Substitutions in a minibinder against RsbW

The target is the serine-protein kinase RsbW from Aneurinibacillus.

Target sequence: MNHTDVRKYTITKKLDICQVLDITGEVARSAGFTSKESLLLCLAAEEACTNAYEYITQNGQENFHMYWMIFPDRLVMEVTEPGDCFSITLRQETNDQSRGRGIQLILNIMDEVRLNFTKSSLSVVMEKRKVGIPI

Starting binder: VAKKKKKRRRLIITAGPENMTPEIVEREAKRLGVNAKDLDVENPDDVKLLMVSQAFDQMPLVESVDPQVIPTEDPDVLRVEADVIFLIPDLNQ

Folding the sequences together gives this model.
Amino acid sequence: MNHTDVRKYTITKKLDICQVLDITGEVARSAGFTSKESLLLCLAAEEACTNAYEYITQNGQENFHMYWMIFPDRLVMEVTEPGDCFSITLRQETNDQSRGRGIQLILNIMDEVRLNFTKSSLSVVMEKRKVGIPI
Amino acid sequence: VAKKKKKRRRLIITAGPENMTPEIVEREAKRLGVNAKDLDVENPDDVKLLMVSQAFDQMPLVESVDPQVIPTEDPDVLRVEADVIFLIPDLNQ
């Protein structure tokens, strides 16, 4: 029998990203990831949330949402923000911003990344599989 | 840099023509060294070029493997799927 635990958190202020890190660590440990894996999952979540926070701040949006979905064989994290373009994946031509590594960092940590652009939103879905789960 | 072991990641991008604004087309044309007027957002080959260029050229530490544009049930929405291989070691080691 497969179970899905879903947790949602709304980010309005930059300090709310600290809460995202706490929740991600708790969820990752509860899902059975190692301490190293849990730290890396926190880094991926932080990077995705930081990108979303910068976007909403630059575009006058009020908030965005983070989801954690625990499956028996994997963890799925999703960041959903108002948006209508590839701004989260933009490379700055100067590359002098410290955030030029965003999607690469997330892809290095996660097994799959989905970027879903709609007319009014961007969803970043990050999946990390658990290795060797006994049945 | 010598590659020891390549681990594949999967990147999936789903976007519609509203995500191919004139600003985005102009920016990507400049980066590709072509005239933006030569890119047609109704041409699937040009859309594939734009989506792959945006996604992978911003990731200098990776190689894409056989990116594919896949039509969706919504004819205005296209999906790009690719495996991604890092040129550096896996952070999860």

Every structure and binding outcome here is a computed prediction, with no measurement behind it.

Step 1 makes R10E/N19A in the starting binder, and predicted affinity falls sharply. Binder R10 pairs its backbone with target D111 and V113 and rests against target E112, while binder N19 touches target F117. The variant has no reliable pose. Glutamate beside acidic target residues may be repelled, though the smaller side chain at 19 could also matter. The starting design remains the incumbent.

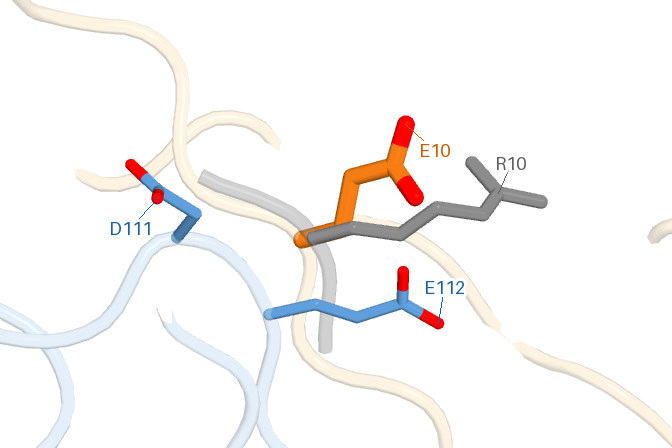
R10E near target D111 and E112, with the old side chain gray, the new one orange and target residues blue. Throughout, dashed lines are the polar contacts of just the one model drawn; the text goes by what most predictions agree on, which may be fewer bonds.

Step 2, P60L/L61H, scores above the incumbent. In this binder loop, P60 lies against target Q104 and L61 hydrogen-bonds to it through the backbone. Afterwards L60 makes that bond and H61 has no lasting contact. Replacing proline frees a backbone NH, which may help, but binder K7 loses its salt bridge to target D111, and the contacts do not clearly explain the gain. Both substitutions are kept.

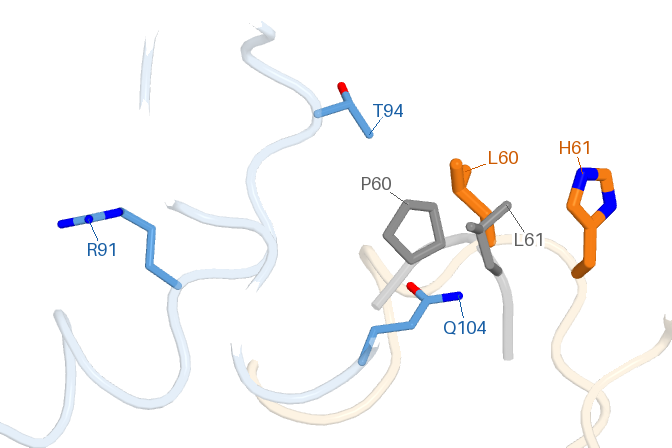
P60L/L61H with target R91, T94 and Q104.

Step 3 tries I12V, and predicted binding is weaker. In the binder's first strand, either residue keeps the backbone hydrogen bonds to target V113 and L115. Isoleucine lies against both target E112 and R114, whereas valine reaches only R114. The lost carbon probably costs useful surface, despite a new hydrogen bond from binder T14 to target N116. I12 stays.

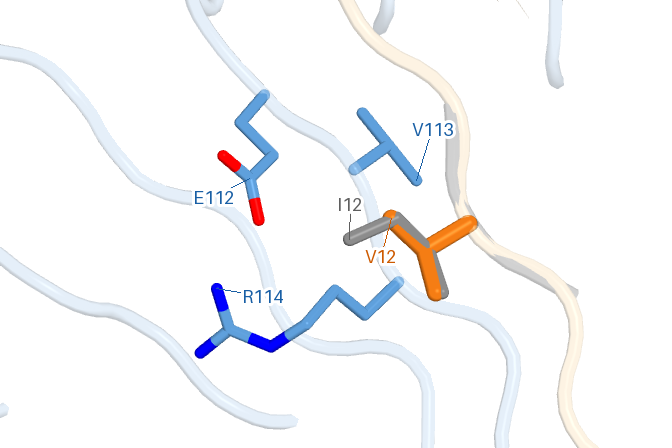
I12V with target E112, V113 and R114.

With D83S/F86L at step 4, predicted affinity rises sharply. Both positions lie in the binder's third strand, and 83 has no persistent target contact before or after. Binder F86 sits against target Q104, L107 and N108, while L86 only grazes target Q92 and L107. The pose moves, and binder R79 gains a hydrogen bond to the backbone of target F117. Removing the ring may let the binder settle differently, but neither substitution is tested alone. This pair is carried forward.

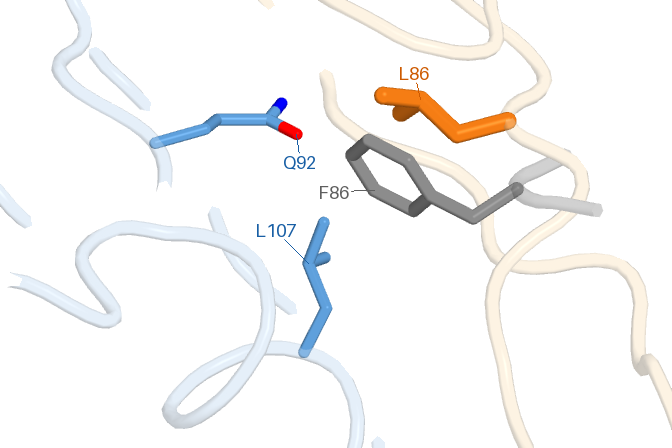
F86L with target Q92 and L107, the old binder laid onto the new pose.

Step 5, K7R/E18K, is much less likely to bind, by the model, and is dropped. In the incumbent, binder K7 hydrogen-bonds to target N108, and binder loop residue E18 lies against target K119. The variant cannot be placed with confidence. A lysine facing K119 suggests charge repulsion, although the bulkier arginine may contribute.

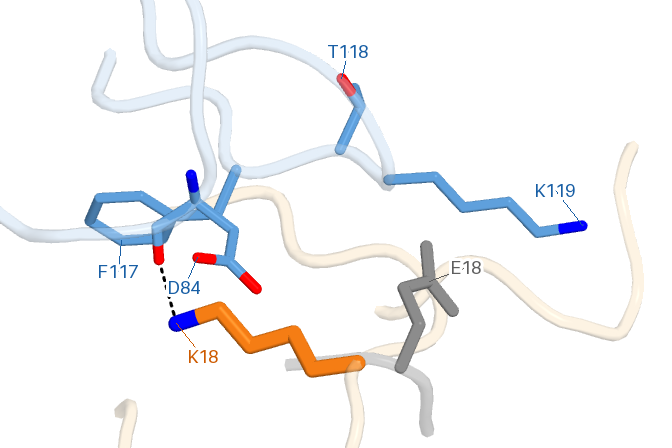
E18K with target D84, F117, T118 and K119.

Step 6 introduces R9D/M59Q and scores far below the incumbent, with no dependable pose. Binder R9, in the first strand, hydrogen-bonds to the backbone of target L107, M110 and D111, and binder M59 touches target L90. Aspartate is short and cannot donate to backbone carbonyls, while glutamine makes a hydrophobic contact more polar. Either could account for the loss, and neither is kept.

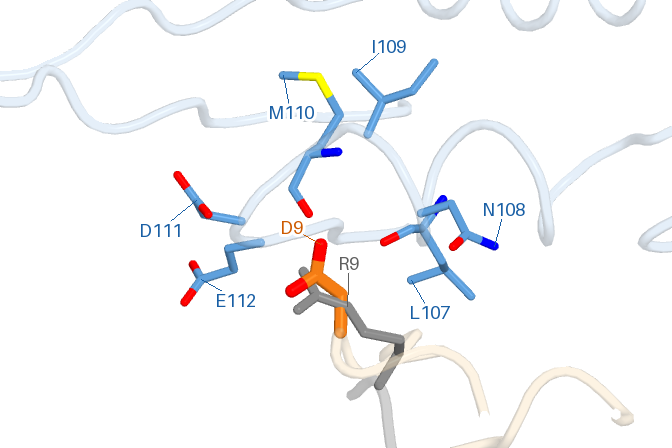
R9D with target L107 through E112, the variant laid onto the earlier design's pose.

For K7R/L91A at step 7, predicted binding is much weaker. Binder K7 and L91 both lean on target N108 and hydrogen-bond to it, L91 through its backbone. No trustworthy pose emerges. Alanine could keep that backbone bond but offers little packing surface. K7R also appears in step 5, yet never alone, so its share is uncertain. The incumbent stands.

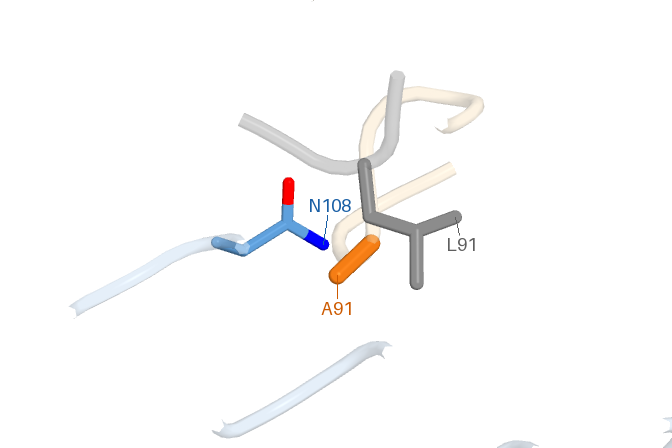
L91A beside target N108.

Step 8 makes Q54F, and predicted affinity rises. On the binder's second helix, Q54 touches only target F86, whereas F54 spreads across target F86, S87 and I88. An aromatic ring plausibly covers this largely hydrophobic loop better than an amide does. Elsewhere, binder N19 gains contact with target F117 and binder R79 bonds to target N116, while binder R10 loses a salt bridge to target E112. The variant becomes the incumbent.

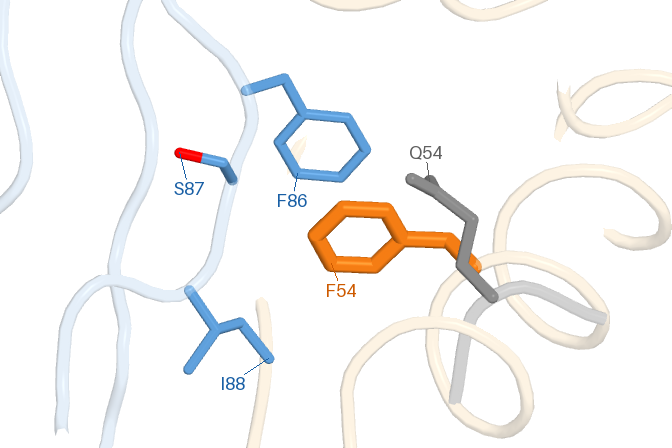
Q54F with target F86, S87 and I88.

Step 9, N19F/P89H, scores far below it and is set aside. Binder N19 nestles against target F86 and F117 and hydrogen-bonds to the backbone of T118. Binder P89 rests on target Q104, with a backbone bond to N108. The new pose is unresolved. Phenylalanine gives up the polar amide and histidine relaxes proline's backbone restraint, so both sites may suffer.

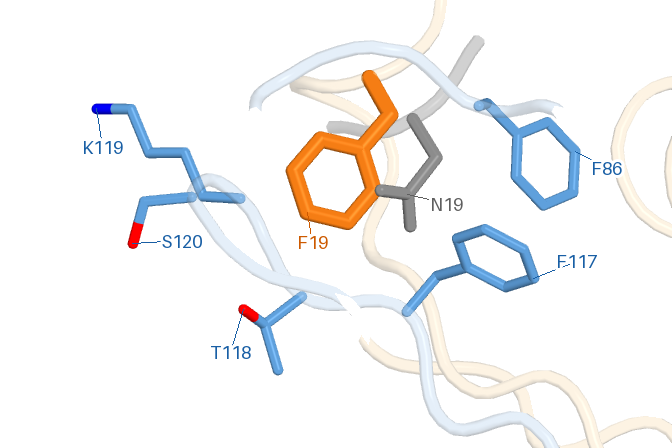
N19F with target F86 and F117 through S120, the variant laid onto the earlier design's pose.

At step 10, Q58E/I88P makes predicted binding much weaker. Binder Q58 hydrogen-bonds to the backbone of target I88 and, through its own backbone, to target Q92. Binder I88 packs against target Q104 and L107. In the shifted pose, E58 merely brushes target T89, G100 and I103, and P88 has no stable contact. Glutamate lacks the amide donor and proline may distort the third strand. Both are discarded.

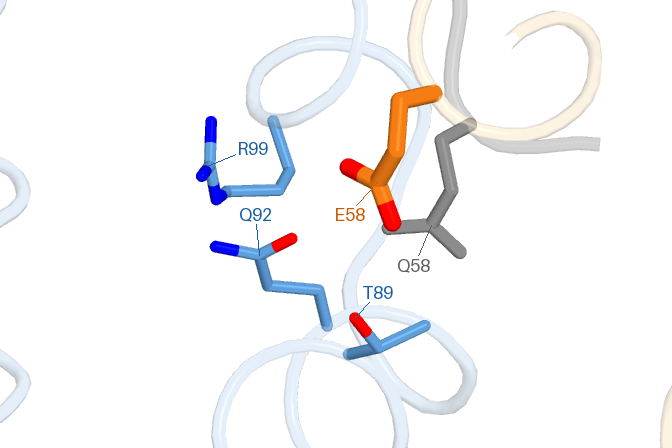
Q58E with target T89, Q92 and R99, the old binder laid onto the new pose.

Step 11 tests F54K/R79Y, and predicted affinity falls steeply, leaving no credible pose. Binder F54 covers target F86, S87 and I88, and binder R79 hydrogen-bonds to target N116 and the backbone of F117. Lysine brings charge to a patch that seems to prefer a ring, and tyrosine is unlikely to reproduce arginine's bonds. The incumbent is unchanged.

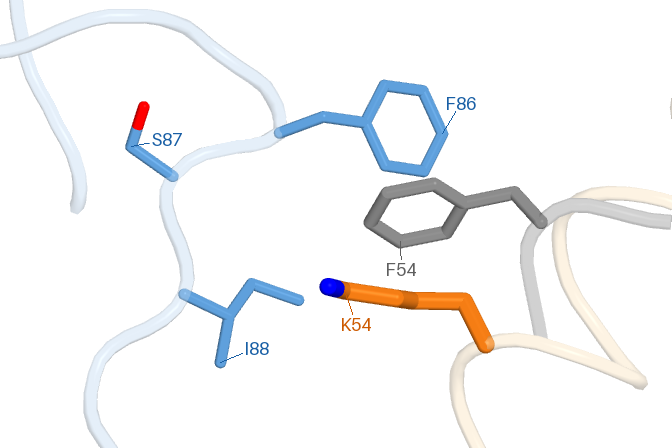
F54K with target F86, S87 and I88.

Step 12, E18S/N19F, is far less likely to bind, by the model, and is not retained. These neighbors in a binder loop meet target K119 and the surface formed by target F86, F117 and T118. The variant's placement is uncertain. Serine removes a negative charge near K119, and phenylalanine may crowd the site while losing the bond to T118. As in step 9, N19F is not isolated.

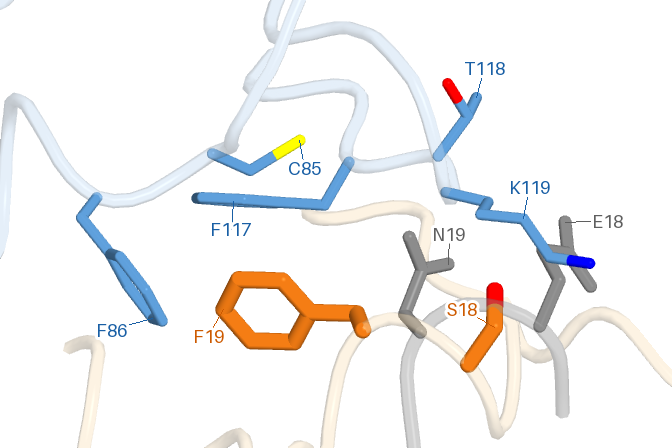
E18S/N19F with target C85, F86, F117, T118 and K119.

With M20Q/I24E at step 13, predicted binding is much weaker. Binder M20 and I24, in a loop and the first helix, both press on target F86. After the pose shifts, Q20 has no consistent contact and E24 lies against target C85 and F86. Binder A15 and N19 also lose touch with that ring. Polar side chains seem to cover it poorly, and the pair is dropped.

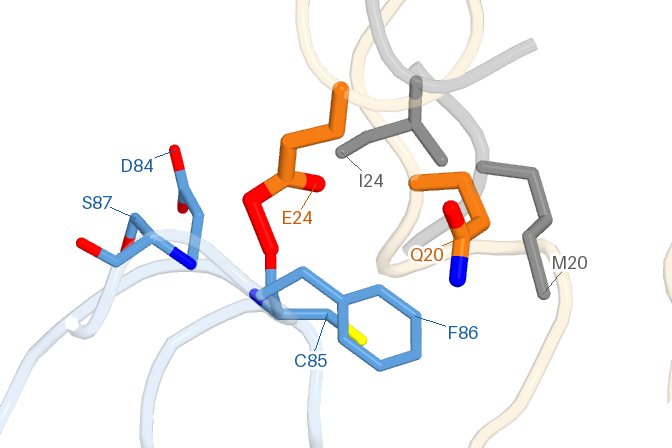
M20Q/I24E with target D84, C85, F86 and S87.

Step 14 makes K4I/R79N, which scores far below the incumbent and has no reliable pose. Binder K4 has no regular target contact, while binder R79 reaches from a loop to target N116 and F117. Asparagine may be too short to make those hydrogen bonds. Step 11 also replaces this arginine, but both steps carry a second substitution. K4 and R79 stay.

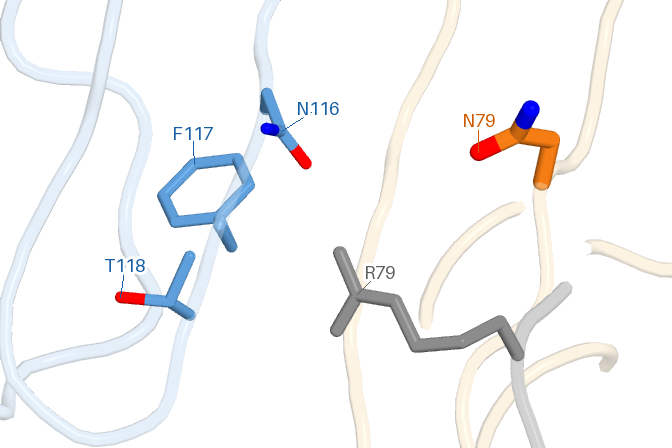
R79N with target N116, F117 and T118, the variant laid onto the earlier design's pose.

Step 15 is E81Q, and predicted affinity falls sharply. Binder E81, in the third strand, forms a salt bridge with target R114. Glutamine keeps nearly the same shape without the charge, and the model can no longer place the binder confidently. With nothing else changed, this suggests that the charge pair matters. E81 is retained.

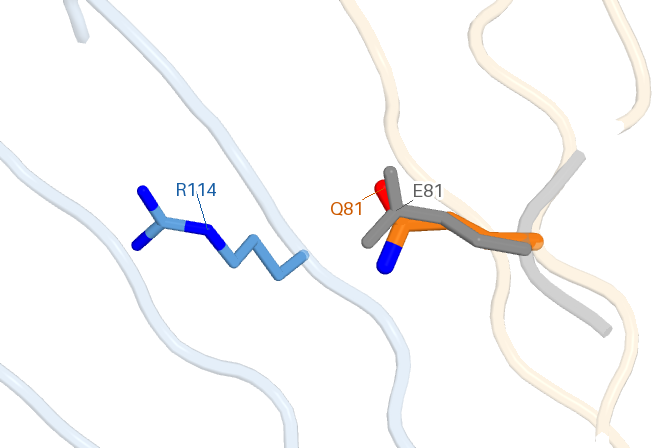
E81Q beside target R114.

Step 16, R9E/I88K, is much less likely to bind, by the model, and yields no convincing pose. Binder R9 bonds to the backbone of target L107, M110 and D111, and binder I88 rests on target Q104 and L107. Glutamate, like aspartate in step 6, cannot donate those bonds and brings negative charge near D111. Lysine puts charge against a hydrophobic leucine. Either may be responsible, and the incumbent stands.

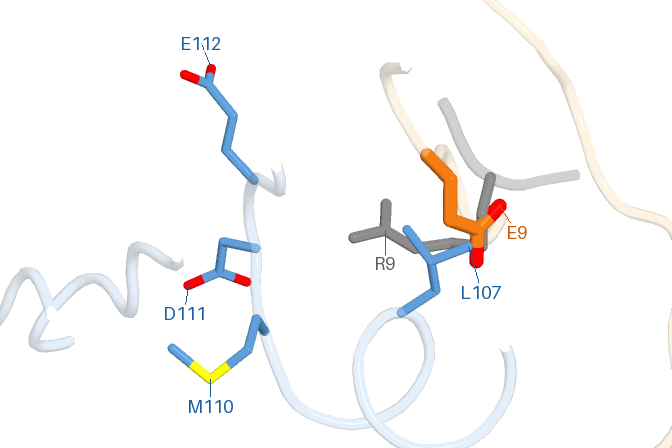
R9E with target L107, M110, D111 and E112, the variant laid onto the earlier design's pose.

The best design is the one from step 8, carrying Q54F/P60L/L61H/D83S/F86L. Its predicted binding is much stronger than that of the start, and its modelled interface is confident.

Final binder: VAKKKKKRRRLIITAGPENMTPEIVEREAKRLGVNAKDLDVENPDDVKLLMVSFAFDQMLHVESVDPQVIPTEDPDVLRVEASVILLIPDLNQ

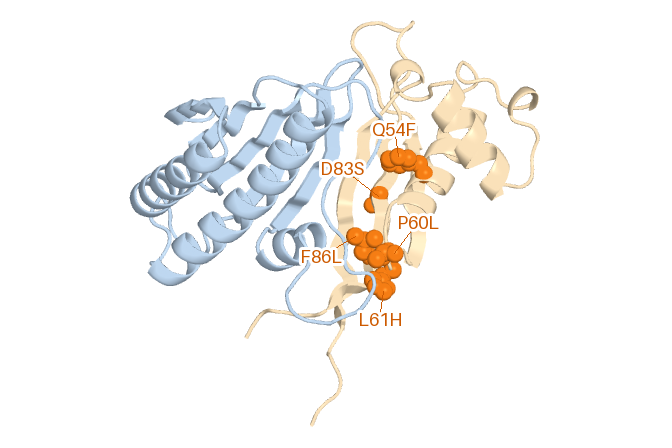
The final complex, with the target pale blue, the binder pale orange and side chains that differ from the start as orange spheres.

The predictions favor a binder strand that pairs through I12 and T14 with target V113 to F117, supported by hydrophobic L11 and I13. Single substitutions give the firmest guidance: isoleucine over valine at binder 12, phenylalanine over glutamine at 54, and a negative charge at 81 facing target R114.

Paired substitutions suggest the rest. Target F86 appears to want hydrophobic cover from binder 20 and 24, and the target helix around L107 wants it from binder 88 and 91. Long donors suit binder 9 and 79, neutral amides suit 19 and 58, and glutamate suits 18 beside target K119. The favored designs also keep K7 and P89 near target N108, with leucine at binder 60 and 86. The predictions argue against acids at binder 9 or 10, charge on the hydrophobic patches, a bulky ring at 19 and proline at 88.